The target is catechol-2,3-dioxygenase from Inhella, an enzyme that opens the aromatic ring of catechol.

Target sequence, possibly a single domain of the protein: MTALPRFQAIDHLHVHVQNRAAATAWYAQALGLQIVQELAHWAEAPGGPLTLSDPAGVLHLALFERPGAGRLSTVALRVDAAGFSAWRRHLGALLGRMPKLSDHGESLSFYFNDPDGNSFEITCFEPAARAELD

The starting design is a 71-residue helical minibinder: GPSIIELLERGDHSPEVIRAARAFAKETDDDAAWKLALRYLAEAGDERAAGIYLSQFPDDDLQEYLRRRRQ

Predicted structure:
Amino acid sequence: MTALPRFQAIDHLHVHVQNRAAATAWYAQALGLQIVQELAHWAEAPGGPLTLSDPAGVLHLALFERPGAGRLSTVALRVDAAGFSAWRRHLGALLGRMPKLSDHGESLSFYFNDPDGNSFEITCFEPAARAELD
Amino acid sequence: GPSIIELLERGDHSPEVIRAARAFAKETDDDAAWKLALRYLAEAGDERAAGIYLSQFPDDDLQEYLRRRRQ
């Protein structure tokens, strides 16, 4: 029996926004994302995306200006325990409240939305993250 | 004396209550309380609070709420 072929990665996520310039600025400030310059020409086509990525190339967002289209279902981004604390403080400052912690037992999470209501989760499976519960 | 929740519901935009609302919004771990504080601050003219409200509670109608509060 031949095993199925394997995926290499999740390549990107579609994110619907009202204004790509505003969303680009927000994602740069909130998540450290930058325009993927070698793909920037895709945004020149009608309906084409503007692709953003973190510096390590782990998270790729394809921003589409599509008013009235559905919002992204929650996307969970895994981080280590030090990252969990740092992301929570950073996003708490941006949102004006420390994000509420959700204790899933095996993992600890918090949630936030971008300005268009697209939902994200920061999640950590390392026991050290539980220090955030105080 | 009135609780912070009661003050927010009254819509008293004195500087003291606005300052308390900002501190309350920052410290609360209750989403309903956070929403109330953000709406109060938006009513008081805080555009940043209005933006946060719209993003974090996208199914709510902030403008309808503010219209109902205006005299």

The site on the target combines helical residues (W26, Q29 and A93 to L95), a loop from G96 to K100 that carries two basic side chains, and a strand around N113 that leads into P115. Everything said here about binding, from poses to outcomes, comes from computed structure predictions rather than measurements. Each mutant is compared with its parent, the best design up to that point.

## Mutant 1: I5->V + S55->F + Q63->E

Binder S55, on helix 4, makes a backbone hydrogen bond to target N113 and rests against P115, while I5 and Q63 have no lasting contact with the target. The mutant is predicted to bind far better and becomes the parent.

F55 lies against target W26, Q29, L94 and L95, and binder Q56 gains a hydrogen bond to W26. The salt bridge to target K100 passes from binder D31 to D29. Burying a ring in this largely hydrophobic patch is the likeliest source of the gain, though the three mutations are not separated here.

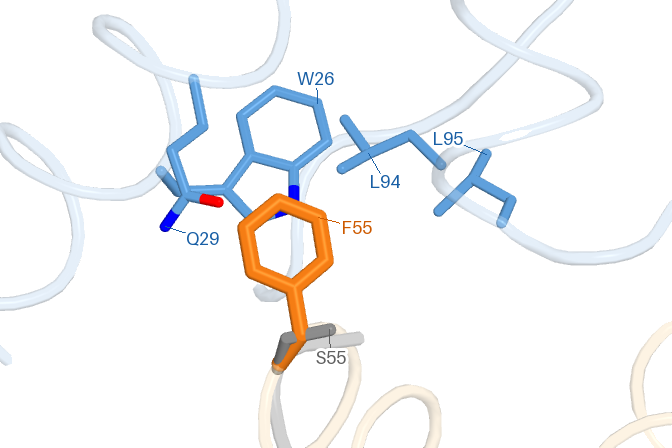
S55->F beside target W26, Q29, L94 and L95, with the old binder laid onto the new pose, the old side chain gray, the new one orange and target residues blue. In every panel, a dashed line is a polar contact in that particular model; the description keeps to bonds found in a majority of the models.

## Mutant 2: D60->P

Binder D60 sits in helix 5 and makes no steady contact with the target. With proline there, the design is predicted to bind better, and the mutation is kept.

P60 does not engage the target either, but neighboring D59 loses its contact with target Q18 and its close approach to target D116. Proline may restrict the local backbone in a way that eases repulsion between those two aspartates.

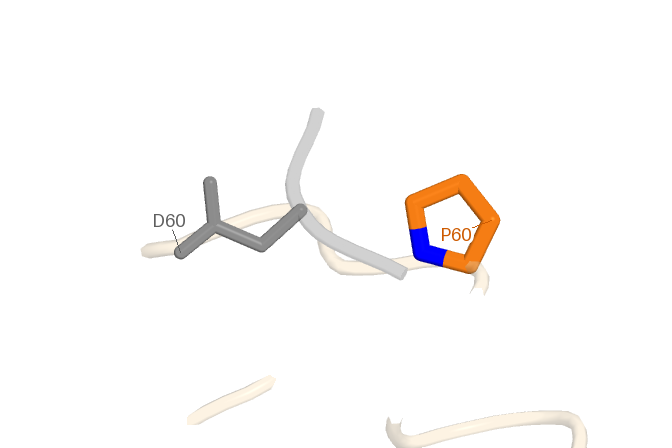
D60->P with the old binder laid onto the new pose and no target residue near enough to draw.

## Mutant 3: H13->R + L62->F

Neither H13, in a binder loop, nor L62, in helix 5, touches the target consistently. Predicted binding is better, and both mutations carry forward.

The new side chains also stay off the interface, so the contacts do not explain the gain, and neither mutation can be credited alone.

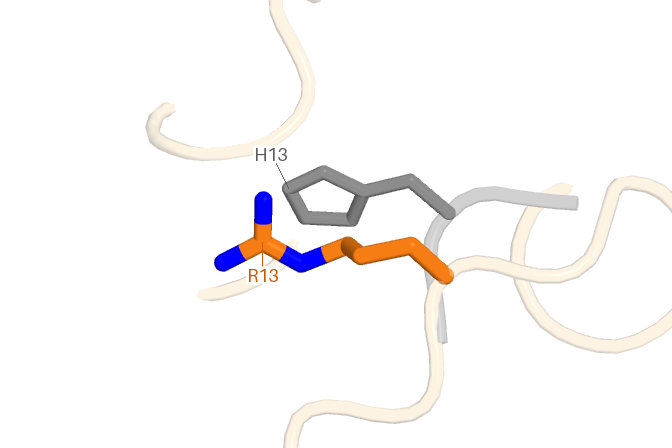
H13->R, with no target residue close enough to show.

## Mutant 4: R48->W

Binder R48, on helix 4, hydrogen bonds to the backbone of target A93. The tryptophan mutant is predicted to bind far worse, and the parent stays.

The binder can no longer be placed reliably on the target. A long, flexible arginine suits reaching a backbone carbonyl, and a rigid indole probably cannot offer a donor in the same place.

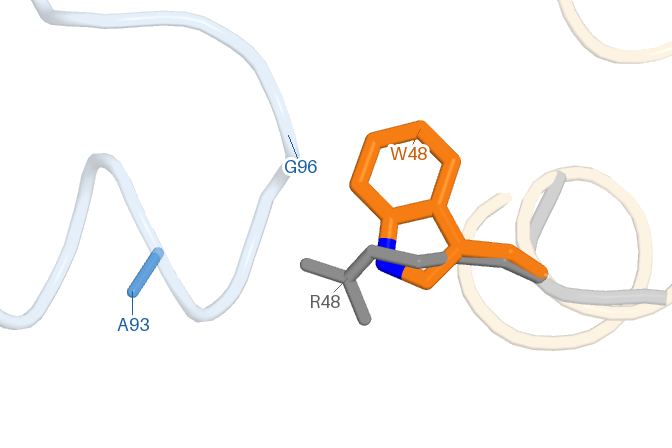
R48->W laid onto the parent's pose, near target A93 and G96.

## Mutant 5: W34->D

W34, on binder helix 3, leans against target L95 and R97. Replacing it with aspartate makes predicted binding far worse, so W34 is retained.

No dependable pose emerges. An acid near R97 might look attractive, but tryptophan can cover both a leucine and the hydrocarbon stem of an arginine. The small, charged aspartate presumably leaves those surfaces bare.

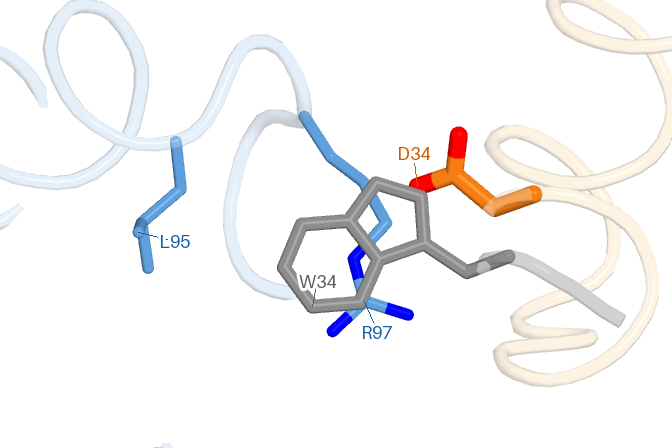
W34->D laid onto the parent's pose, with target L95 and R97.

## Mutant 6: Q56->N

Binder Q56, on helix 4, hydrogen bonds to target W26 and the backbone of N113. This mutant is predicted to bind far worse and is dropped.

Its placement on the target is uncertain. Asparagine keeps the amide but is one methylene shorter, which suggests that these hydrogen bonds depend on the full reach of glutamine.

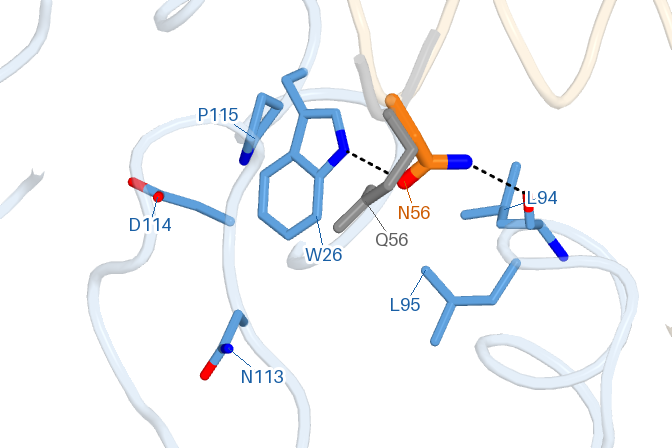
Q56->N among target W26, L94, L95, N113, D114 and P115.

## Mutant 7: R48->W + I52->Y + F55->Y

All three positions lie on binder helix 4: R48 bonds to the backbone of target A93, I52 contacts L95, and F55 fills the patch around W26. The combination is predicted to bind far worse, leaving the parent unchanged.

There is no trustworthy pose to inspect. The tyrosines may crowd the patch or bury unpaired hydroxyls, but R48->W is already very damaging alone, so their share is unknown.

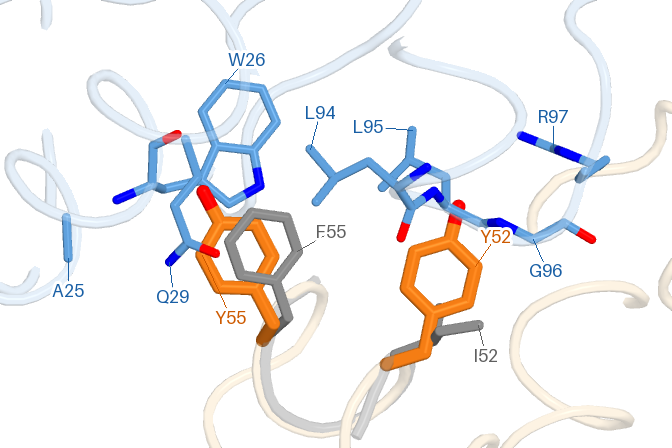
I52->Y + F55->Y laid onto the parent's pose, with target residues including W26, Q29, L94 and L95.

## Mutant 8: T28->D

T28, in the binder loop between helices 2 and 3, only grazes target R97. The aspartate version is predicted to bind better and takes over as parent.

D28 forms a salt bridge with target R97, hydrogen bonds to the backbone of K100, and nestles against both residues and P99. Binder E27 gains a backbone hydrogen bond to R97, while D29 gives up its salt bridge to K100. A carboxylate at position 28 seems well placed to satisfy both the charge and the backbone of this basic loop.

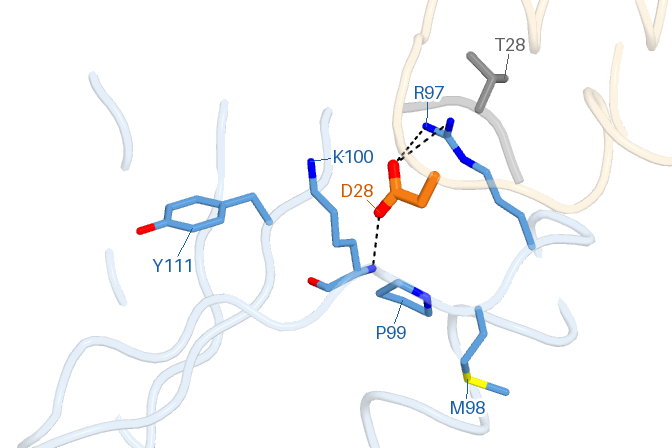
T28->D with the old binder laid onto the new pose, beside target R97, M98, P99, K100 and Y111.

## Mutant 9: D29->G + D31->N + Q56->A

Binder D29 now just brushes target R97 and K100, D31 on helix 3 forms a salt bridge with R97, and Q56 bonds to W26 and N113. Predicted binding is far worse, and none of the mutations is kept.

G29 remains peripheral, and N31 holds R97 by a hydrogen bond instead of a salt bridge. A56 loses the glutamine's hydrogen bonds, and binder R48 lets go of target A93, although F55 gains a backbone bond to W26. Losing Q56 is a plausible cause given mutant 6, but removing negative charge may also matter.

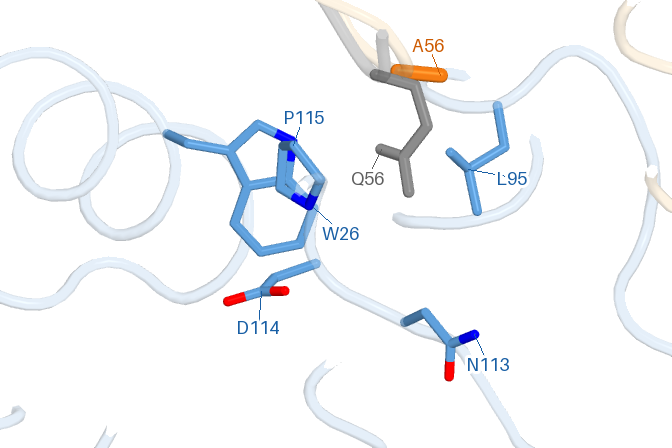
Q56->A with target W26, L95, N113, D114 and P115.

## Mutant 10: A25->V + D29->A

Binder A25, on helix 2, lightly touches target G96 and R97, and D29 is similarly marginal at R97 and K100. The pair is predicted to bind far worse than the parent, which stays.

V25 adds no real contact, and A29 makes a backbone hydrogen bond to R97. However, R97 loses its salt bridge to binder D28 and its bond to E27. Either mutation could be shifting the binder loop out of its favorable arrangement.

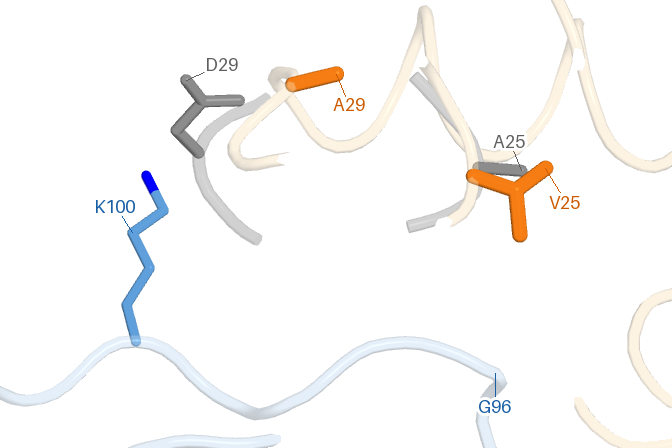
A25->V + D29->A near target G96 and K100.

## Mutant 11: F55->L

Binder F55 contacts target W26, Q29, L94 and L95. With leucine in its place, the design is predicted to bind about as well, and the parent keeps F55.

L55 retains the contacts with W26 and L94 but not those with Q29 and L95. An aromatic ring is apparently not essential if a compact hydrophobic group occupies the patch.

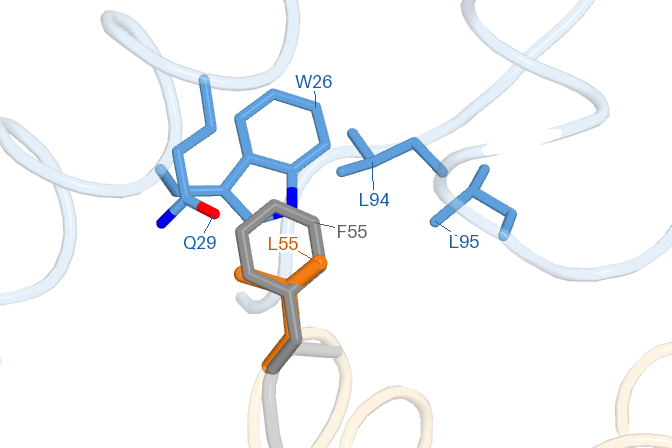
F55->L against target W26, Q29, L94 and L95.

## Mutant 12: F55->M

The same phenylalanine, seated in the target's W26 patch, now becomes methionine. This mutant is predicted to bind far worse and is set aside.

M55 touches target W26 and L94 just as leucine does, so its own contacts do not explain the difference. Binder P58 does lose its contact with target P115. Perhaps the flexible, unbranched methionine steadies this end of helix 4 less well than phenylalanine or leucine.

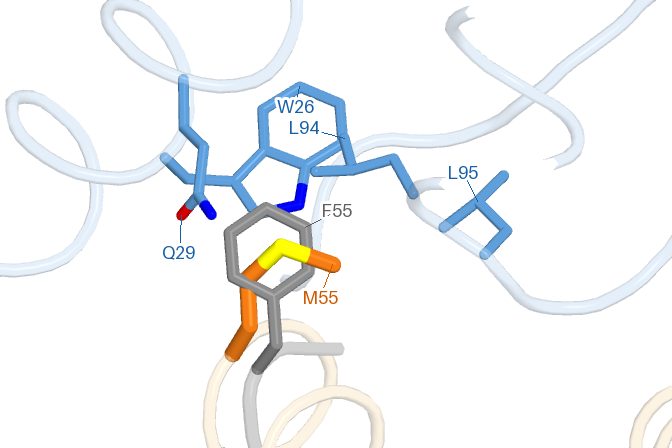
F55->M against target W26, Q29, L94 and L95.

## Mutant 13: D28->N + F55->S

Binder D28 holds target R97 and the K100 backbone, while F55 covers the hydrophobic patch. Mutating both gives far worse predicted binding, and the parent stands.

The prediction settles on no reliable arrangement. Asparagine removes the charge needed for the salt bridge, and serine removes most of the nonpolar surface at position 55. Both parts of the interface are probably weakened, in unknown proportion.

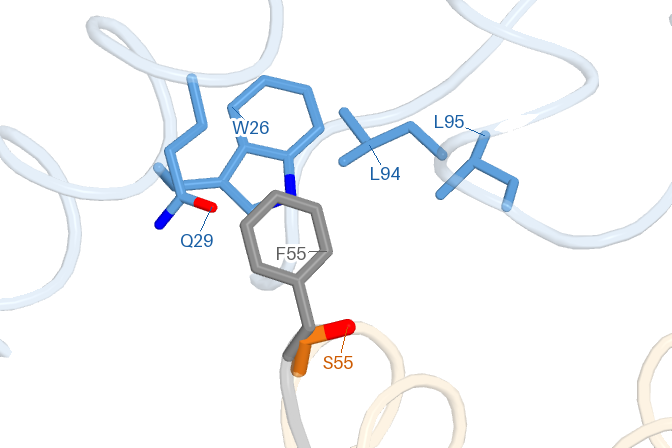
F55->S laid onto the parent's pose, with target W26, Q29, L94 and L95.

## Mutant 14: E27->P + D28->N + F55->Y

Binder E27 makes a backbone hydrogen bond to target R97, D28 pairs with the same arginine, and F55 sits against W26 and its neighbors. The mutant is predicted to bind far worse and is not carried forward.

Its pose is too uncertain to read contacts from. Proline could distort the loop, asparagine lacks the charge, and tyrosine brings a hydroxyl into a mostly nonpolar spot, but these effects cannot be separated.

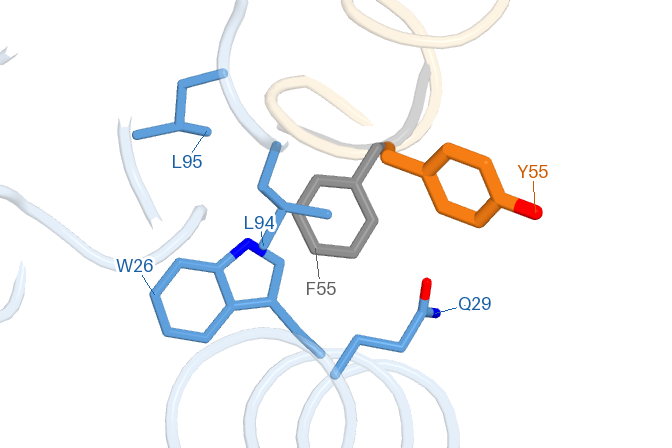
F55->Y laid onto the parent's pose, with target W26, Q29, L94 and L95.

## Mutant 15: I4->V + D28->N + F55->S

I4, on binder helix 1, has no stable target contact, whereas D28 and F55 engage the basic loop and the hydrophobic patch. Predicted binding is far worse, so the parent is unchanged.

As with mutant 13, no credible pose results. Trimming a side chain away from the interface evidently does not make up for the other two mutations.

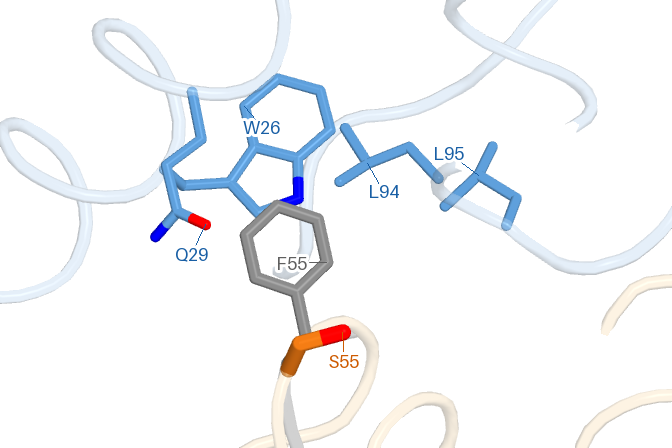
F55->S superposed on the parent's pose, beside target W26, Q29, L94 and L95.

## Mutant 16: K26->M + Q56->E

Binder K26, on helix 2, skims target G96, R97 and M98, and Q56 bonds to target W26 and the N113 backbone. This design is predicted to bind far worse and is discarded.

The binder has no well-defined position. Glutamate matches glutamine in length but lacks its hydrogen bond donor and is costly to bury, which would fit the other results at position 56. A contribution from K26->M cannot be excluded.

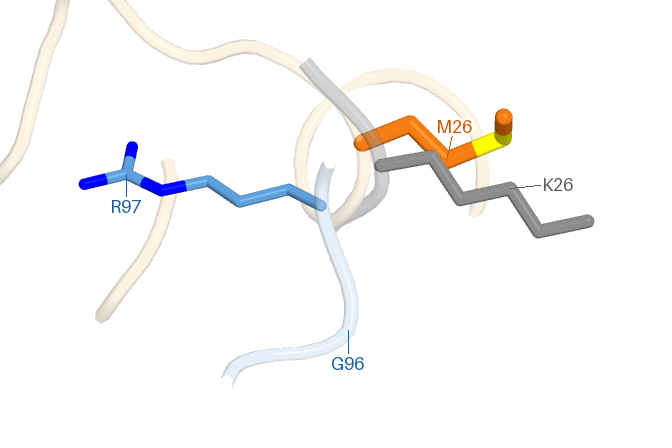
K26->M laid onto the parent's pose, near target G96 and R97.

## Mutant 17: A25->Y

Binder A25 makes only glancing contact with target G96 and R97. With tyrosine there, predicted binding is far worse, and alanine stays.

Y25 presses against G96. Binder D28 trades its salt bridge with target R97 for a backbone hydrogen bond, while D29 regains a salt bridge to K100. Mutant 10 also enlarges position 25 and loses the D28 bridge, so extra bulk here probably displaces the adjoining loop.

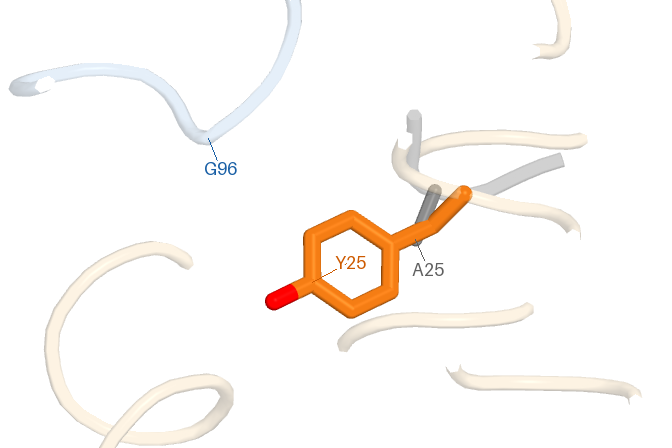
A25->Y next to target G96.

## Mutant 18: D28->T + F55->L

Binder D28 engages target R97, P99 and K100, and F55 occupies the patch around W26. The mutant is predicted to bind worse, and the parent is retained.

T28 makes only a backbone hydrogen bond to R97, binder E27 loses its own, and L55 again contacts W26 and L94. Because F55->L alone changes little, the loss most likely comes from removing the aspartate, in agreement with mutant 8.

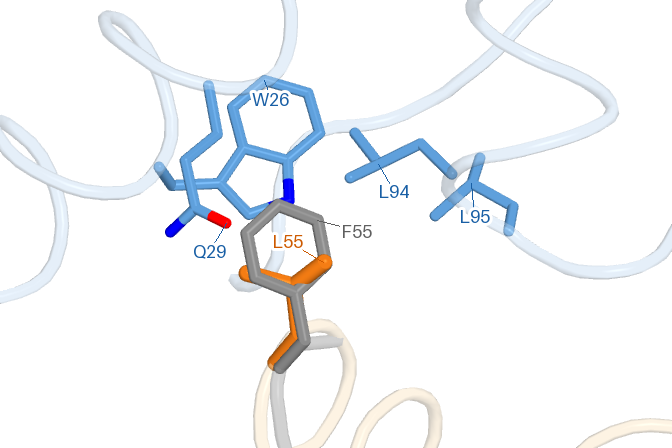
F55->L beside target W26, Q29, L94 and L95.

## The best design

The best design is mutant 8, which carries I5->V + H13->R + T28->D + S55->F + D60->P + L62->F + Q63->E. It is predicted to bind far better than the starting design, and its interface is modelled with confidence.

Final sequence: GPSIVELLERGDRSPEVIRAARAFAKEDDDDAAWKLALRYLAEAGDERAAGIYLFQFPDPDFEEYLRRRRQ

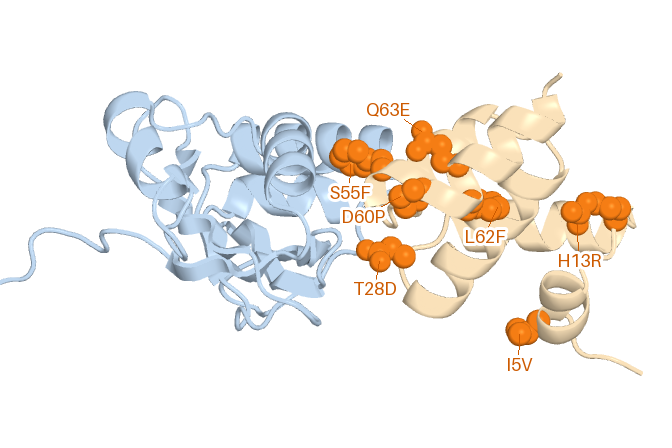
The whole final complex, with the target pale blue, the binder pale orange and side chains that differ from the start as orange spheres.

## What this target wants

The predictions favor a binder that joins a hydrophobic anchor to an acidic loop. Binder position 55 does best with phenylalanine or leucine against target W26 and L94. Beside it, glutamine at 56 appears to have the length and hydrogen bonding pattern to link target W26 with the N113 backbone. Tryptophan is favored at 34, covering target L95 and R97, and arginine at 48, reaching the A93 backbone. Binder I52 and P58 add nonpolar contacts with target L95 and P115, though neither is tested alone.

Facing the target's basic loop, the predictions favor aspartate at binder position 28, paired with R97 alongside D31, and a small residue at 25. Proline at 60 also helps without a direct contact.

They argue against enlarging binder A25, removing the charge at 28, and placing aspartate at 34, tryptophan at 48, methionine at 55 or asparagine at 56. Serine or tyrosine at 55 and alanine or glutamate at 56 also look unfavorable, although that evidence comes only from combined mutations.